A nanobody against an integrase catalytic domain-containing protein

The starting design was a 125-residue nanobody that sat with all three CDR loops against helices and a strand of its target, an integrase catalytic domain-containing protein from the Terrabacteria group. Every structure and every effect on binding described here was computed by a prediction model, and none was measured.

The target, possibly one domain of the full protein: MERYHGIDVNDKRVLRICRKLNIKSTVKYSNNGCTRQAANPQYIAENILNREFTAKAPNEKWLTDVTEFHYYIGMEKHKVYLSAILDLYDRRIVSYVIRDKNYNALVFDTIDNALLRNPGAQPLFHSDRGFQYTNRTFHTKLVNAGIIQSMSRVAKCIDNGPMEGFWGILKRERYYGKRFTDRSTLVKMIEDYIDYYNNKRLQRNLGILTSMEKHEIYLQAA

The starting nanobody: QVQLVESGGGSVQAGGSLRLSCAASGKTLSSFDVGWFRQAPGKEREGVAALRYQSGYTYYADSVKGRFTVSLDNAKNTVYLQMNSLKPEDTALYYCAASVRLDSLEKVFKNMDYWGQGTQVTVSA

Here is the predicted structure of the unmutated complex.
Amino acid sequence: MERYHGIDVNDKRVLRICRKLNIKSTVKYSNNGCTRQAANPQYIAENILNREFTAKAPNEKWLTDVTEFHYYIGMEKHKVYLSAILDLYDRRIVSYVIRDKNYNALVFDTIDNALLRNPGAQPLFHSDRGFQYTNRTFHTKLVNAGIIQSMSRVAKCIDNGPMEGFWGILKRERYYGKRFTDRSTLVKMIEDYIDYYNNKRLQRNLGILTSMEKHEIYLQAA
Amino acid sequence: QVQLVESGGGSVQAGGSLRLSCAASGKTLSSFDVGWFRQAPGKEREGVAALRYQSGYTYYADSVKGRFTVSLDNAKNTVYLQMNSLKPEDTALYYCAASVRLDSLEKVFKNMDYWGQGTQVTVSA
């Protein structure tokens, strides 16, 4: 059996990761802590999730966020953006999209792909107050799918803690301390990590199972 | 929703070349793995080549390695299959397919989400 031990994540580590990631993600727009906010939000949801990060079944609660990565061609810095959805029951990555631009379509495609793979899913859907998530078209998309939208409080990244924890694990295990010199290698690293995370990485908070093992056990018992 | 349309099939003599095209509409292929499949008469459909669009990595069946090349043109939202040194055994109906990539490559080859109608390739001795 080729199993991998996961890293335990607690509230103190999540807070430390959130502060570290928030500083990097808000360098361009930094104001009030760990989140990047829309300049003119069209819709703001209540914090319905309210840090209740457990669920009794897959597709009951989804967290989402966007993070960035850098690669270098000579001295020129280039960015890619990763959007992902995390399930709070089995902690699997439900869907992800990687793009060169941080447009609304990045997030729209992420939810579209998640729903394609999970027909009938109507989770509580939680994000920060980023400009993609406060977009009216995005809100309408979720409403039309029967999905209830939830948002973190301003500058309270612990409200999206497990998603921030995932960024921390990915970046600490595969990204920090490395210099990527082309887009293809960077994107392949992200793709390979998410596959490893879902299918190989053991997690203590899941009873020493992978995310997909936890998911499959539920489907067999249901 | 993604619609896939293949073109470029036809008849060719053994040793010849063909280039298949698969134009996508509805969504850009930037979040999809794409693949080429083929089905010869009386045989099961088999995976031929695949491209992980986001990373650019490519995968080939052993029977076509070194002869076939998959590539992508982002501007045209089109994936290509360049087929060189064709053999009569390559005669088949060729399909383009796309998947939202989360799983291992093996699962992608089994569980494509979108399929084209197919284009016939016939290789005469």

Residues are numbered sequentially along each chain, without an antibody scheme. In CDR1, Lys27 formed a salt bridge with target Asp112, and Ser30 hydrogen bonded to target Arg99. In CDR2, Arg52, Gln54, Ser55 and Tyr57 covered target Ile98 and the helix carrying Arg183 to Glu191. CDR3 lay across the target's Asn113, Leu116 and Arg117 and reached its Val94.

The first variant, L102N in CDR3, ranked about level with the start. Leucine had rested against target Val94, whereas the polar asparagine found no lasting partner. The nanobody shifted, losing contacts to target Asp112 and Ile98 and gaining others to Arg99 and Arg117, which may have evened things out. The starting design stayed in place.

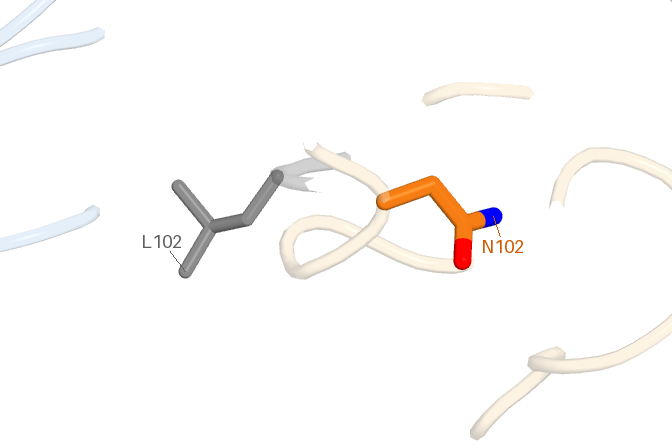
L102N, with the old binder overlaid on the new pose, the old side chain gray and the new one orange; target residues, blue in the close-ups, are too distant to appear here. Throughout, dashed lines are the polar contacts of just the one model drawn; a bond that most other predictions lack is treated as absent in the text.

D113W, also in CDR3, came out behind in the prediction. The binder's aspartate had made a salt bridge with target Arg117, and with tryptophan there the model could not place the nanobody reliably. This variant alone could not separate the loss of charge from the added bulk.

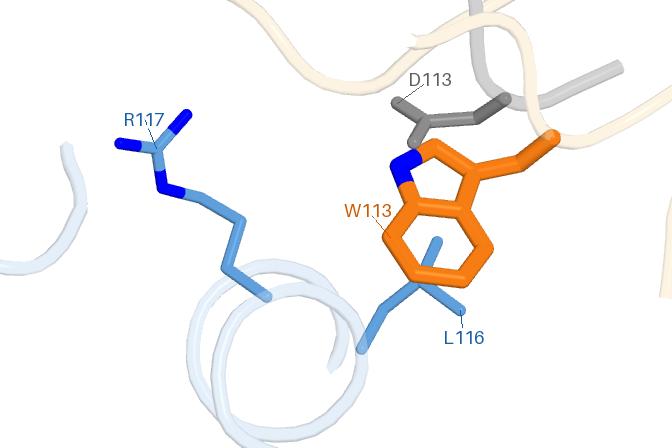
D113W beside target Leu116 and Arg117.

With S99R in the same loop, the nanobody was less likely to bind, by the model. Ser99 had hydrogen bonded to target Arg117, and the variant had no dependable pose. A long, positive side chain next to a target arginine plausibly brought both crowding and repulsion.

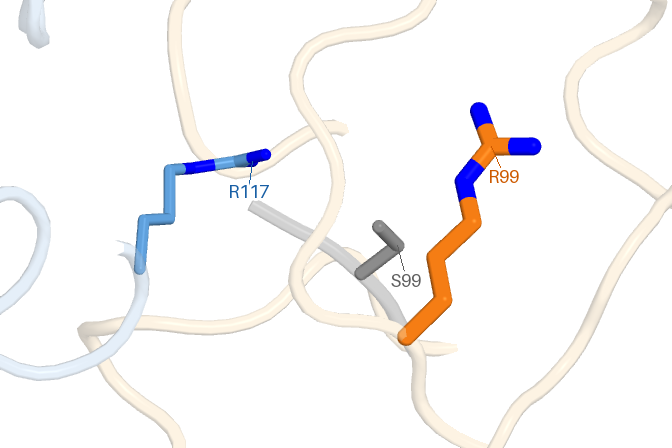
S99R with target Arg117.

Next came R101V in CDR3, which ranked far better than the start. Arginine had only grazed Tyr96 on the target's strand, while valine packed against it. A compact hydrophobic group probably suited that aromatic ring better than a flexible, charged one. Although the binder's Ser55 lost its packing against target Lys188, this became the best design so far, and R101V was carried forward.

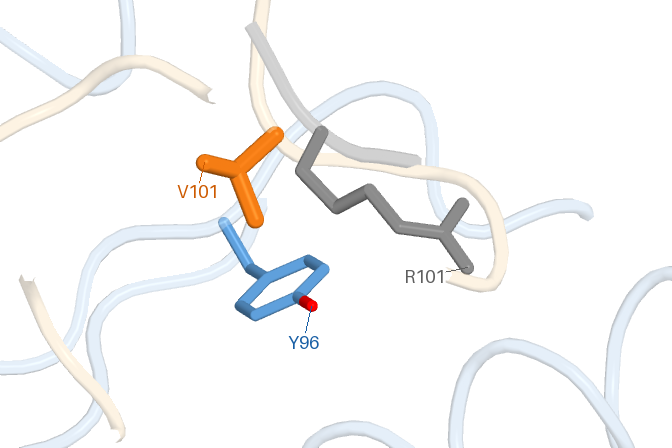
R101V next to target Tyr96.

On that background, S55V in CDR2 was expected to be a far weaker binder. Serine had fitted against target Val187 and hydrogen bonded to Glu191 on the same helix. With valine, the model settled on no clear arrangement. Valine has no hydroxyl and branches close to the backbone, and either feature could have been the trouble.

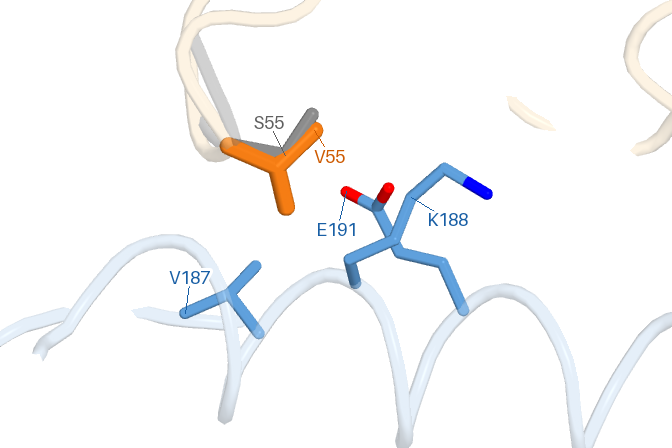
S55V overlaid on the earlier pose, with target Val187, Lys188 and Glu191.

One position along, Q54M fell far behind the best design so far in the prediction. Glutamine had tied the target's strand to its helix, packing against Ile98 and hydrogen bonding to the Ile98 backbone, to Glu191 and, through its own backbone, to Arg183. With methionine the nanobody moved. The new residue made backbone hydrogen bonds to target Ile98 and Arg99 and lay against target Asn113, while the binder's Lys27, Ser55 and Val100 all lost contacts. Methionine has similar reach, so the missing amide was a likely cause.

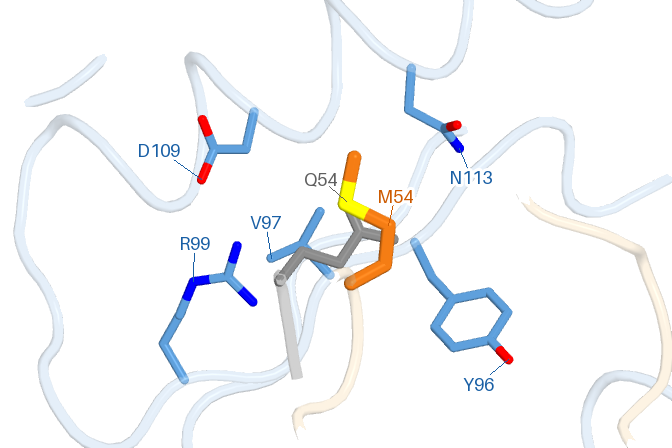
Q54M, with the old binder overlaid on the new pose, among target Tyr96, Val97, Arg99, Asp109 and Asn113.

Q54V probably ranked worse, though this result was less certain. Valine preserved the packing against target Ile98 and the backbone bond to target Arg183, but gave up the hydrogen bonds to the Ile98 backbone and Glu191. That again suggested a role for glutamine's polar tip, and Gln54 stayed.

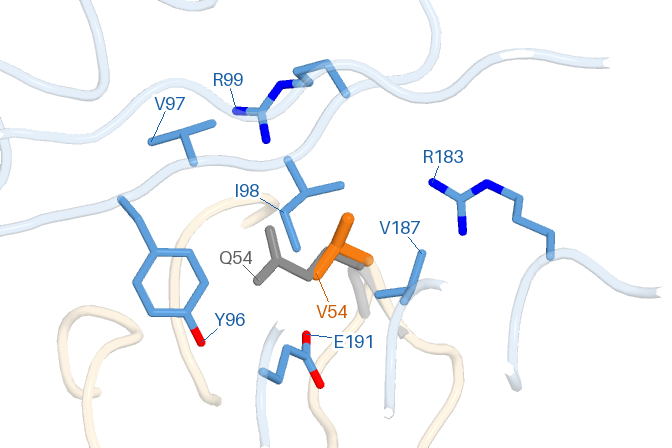
Q54V among target residues including Ile98, Arg183, Val187 and Glu191.

R52A, in CDR2, left the nanobody far less likely to bind, by the model. Arg52 had both lain against target Glu191 and formed a salt bridge with it. Alanine offers neither that reach nor that charge, which may be why no reliable pose emerged.

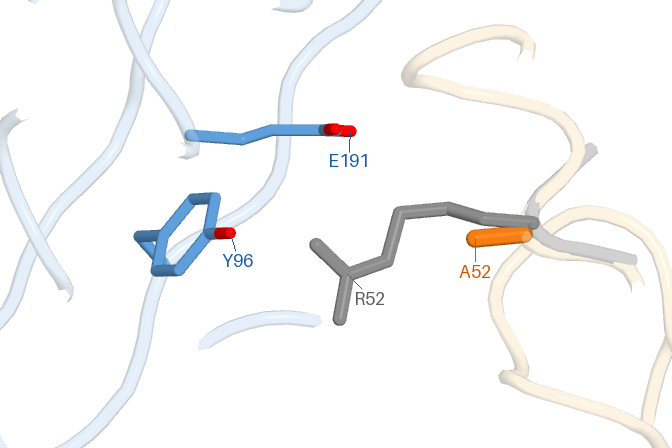
R52A overlaid on the earlier pose, with target Tyr96 and Glu191.

In CDR1, F32L made little difference to the ranking. Phenylalanine had only brushed target Asn113 and Leu116, and leucine held no consistent contact. Elsewhere the binder's Ser55 and Ser99 gained interactions while its Lys27 and Gln54 lost some. The ring seemed to contribute little, and the mutation was not kept.

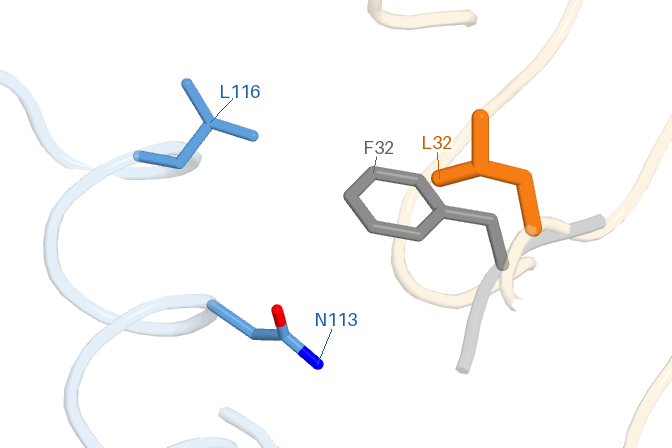
F32L near target Asn113 and Leu116.

Back in CDR3, V100P ranked far worse. Valine had nestled among Asn113, Leu116 and Arg117 on a target helix, whereas proline scarcely reached Leu116. The pose changed, giving CDR2 new contacts along the target's strand but costing the binder its Lys27 salt bridge and its Arg52 packing. Proline restricts the backbone, so it may have bent the loop away from a snug fit.

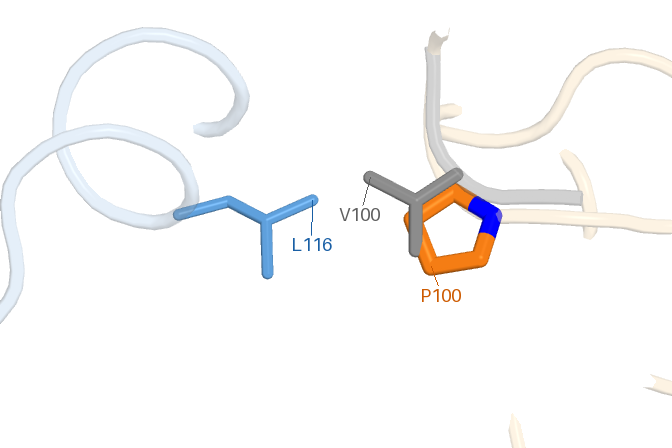
V100P, with the old binder overlaid on the new pose, near target Leu116.

The prediction put R52S far behind the best design so far. As with alanine, the model found no convincing placement once the arginine that paired with target Glu191 was gone. A small hydroxyl apparently could not stand in for a long, positive side chain.

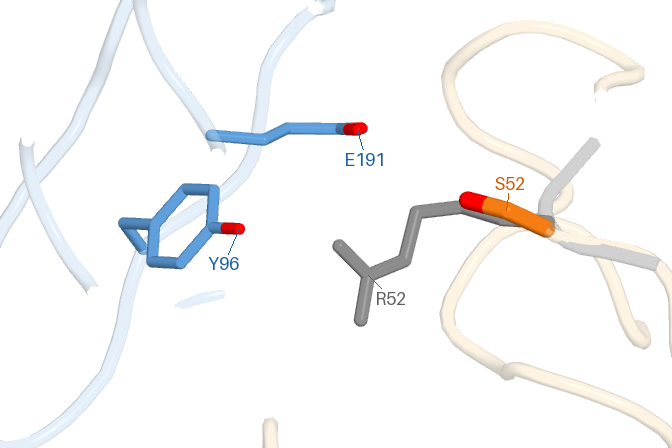
R52S overlaid on the earlier pose, with target Tyr96 and Glu191.

D113H, in CDR3, came out ahead in the prediction. The salt bridge to target Arg117 disappeared, and histidine made no stable contact of its own. CDR1 engaged more closely, with Lys27 against target Leu116, Ser30 hydrogen bonded to target Arg99, and Ser31 to target Asn113, while the binder's Ser55 and Tyr114 lost contacts. The benefit may have been indirect, as the local contacts did not explain it. Since the salt bridge was dispensable here, the earlier tryptophan may have suffered from its size, although it was tried without Val101. D113H joined R101V in the best design so far.

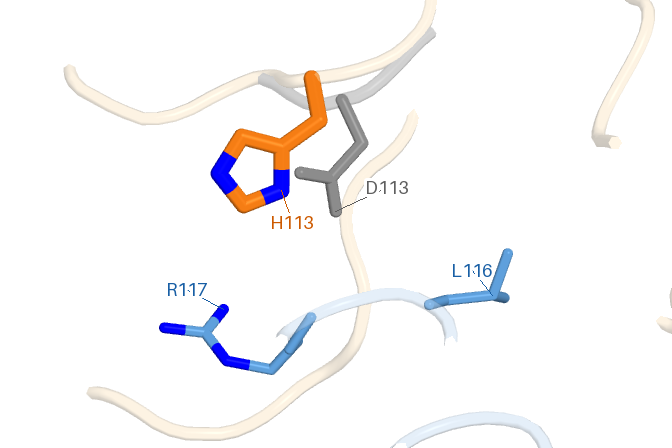
D113H beside target Leu116 and Arg117.

Added to that pair, S55K was expected to give a much weaker binder. By now this CDR2 serine only skimmed target Arg183, Ser184, Val187 and Glu191, yet lysine left the model unsure where the nanobody belonged. Taken with the valine result, this suggested little room for anything larger against that helix.

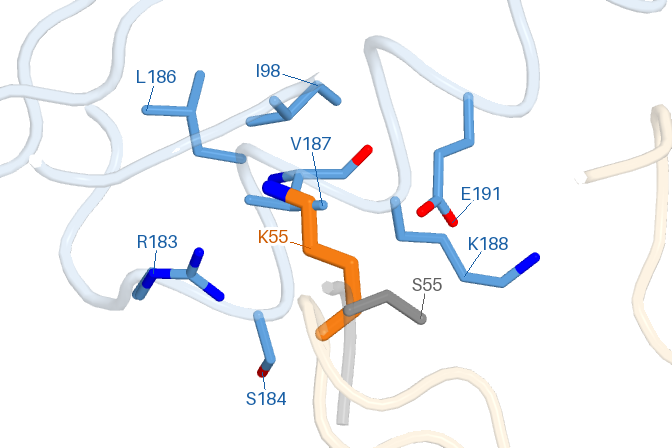
S55K overlaid on the earlier pose, with target residues including Arg183, Ser184, Val187, Lys188 and Glu191.

S30W, in CDR1, ranked roughly even with the best design so far. Serine's hydrogen bond to target Arg99 gave way to tryptophan packing against that arginine and hydrogen bonding to the target's Ile98 backbone. The binder's Ser55 regained target Val187, while its Lys27 let go of target Leu116. The position seemed to accept a large ring without profiting from it, and serine was retained.

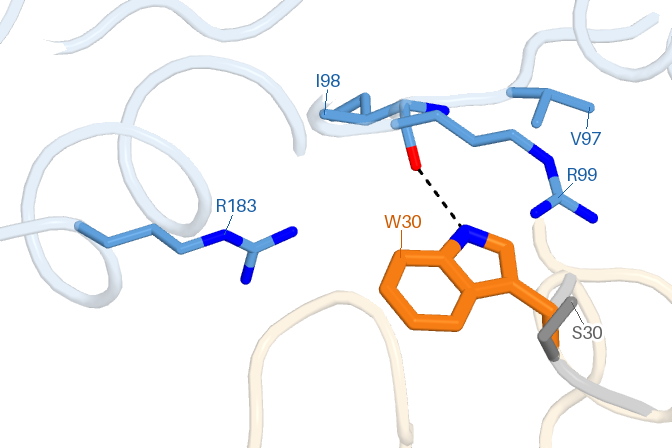
S30W with target Val97, Ile98, Arg99 and Arg183.

With R52I in CDR2, the design ranked far worse. Where arginine had paired with target Glu191, isoleucine offered only hydrophobic bulk, and no trustworthy pose resulted. Alanine, serine and isoleucine all lack arginine's charge and length, which pointed to one or both as the requirement.

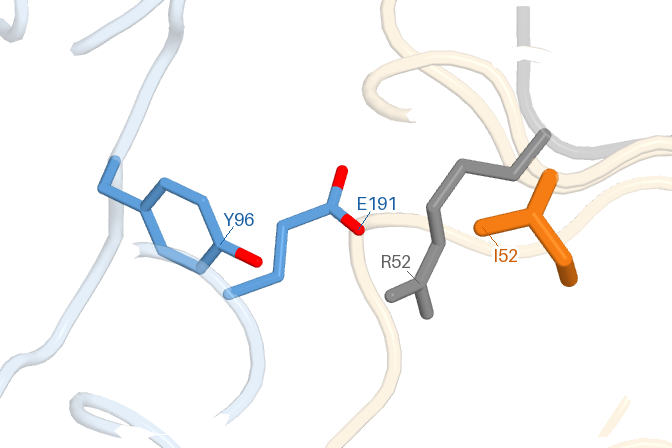
R52I overlaid on the earlier pose, with target Tyr96 and Glu191.

The best design overall was R101V+D113H. It ranked far better than the start, and its interface was predicted with confidence.

Its sequence: QVQLVESGGGSVQAGGSLRLSCAASGKTLSSFDVGWFRQAPGKEREGVAALRYQSGYTYYADSVKGRFTVSLDNAKNTVYLQMNSLKPEDTALYYCAASVVLDSLEKVFKNMHYWGQGTQVTVSA

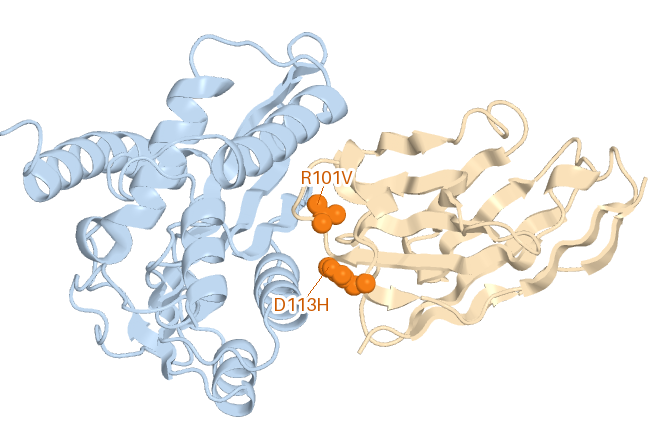
The whole final complex, with the target pale blue, the binder pale orange and the side chains of R101V+D113H as orange spheres.

So what did this target want from a binder? In CDR2, the predictions favored a long, positive Arg52 against target Glu191, the Gln54 amide linking that glutamate to the target's Ile98 backbone, and a small serine at position 55. In CDR3, they favored compact hydrophobic side chains, with Val100 on the target helix around Leu116 and Val101 on target Tyr96. Histidine was preferred to aspartate at binder position 113, even at the cost of a salt bridge. The final model also paired the binder's Lys27 and Lys107 with target Asp112 and Asp195, though no variant tested those lysines.

Binder positions 30, 32 and 102 tolerated the one replacement tried at each. The changes to avoid in the binder, by these predictions, were a shorter, uncharged residue at 52, loss of the amide at 54, a larger side chain at 55, arginine at 99 or 101, proline at 100 and tryptophan at 113.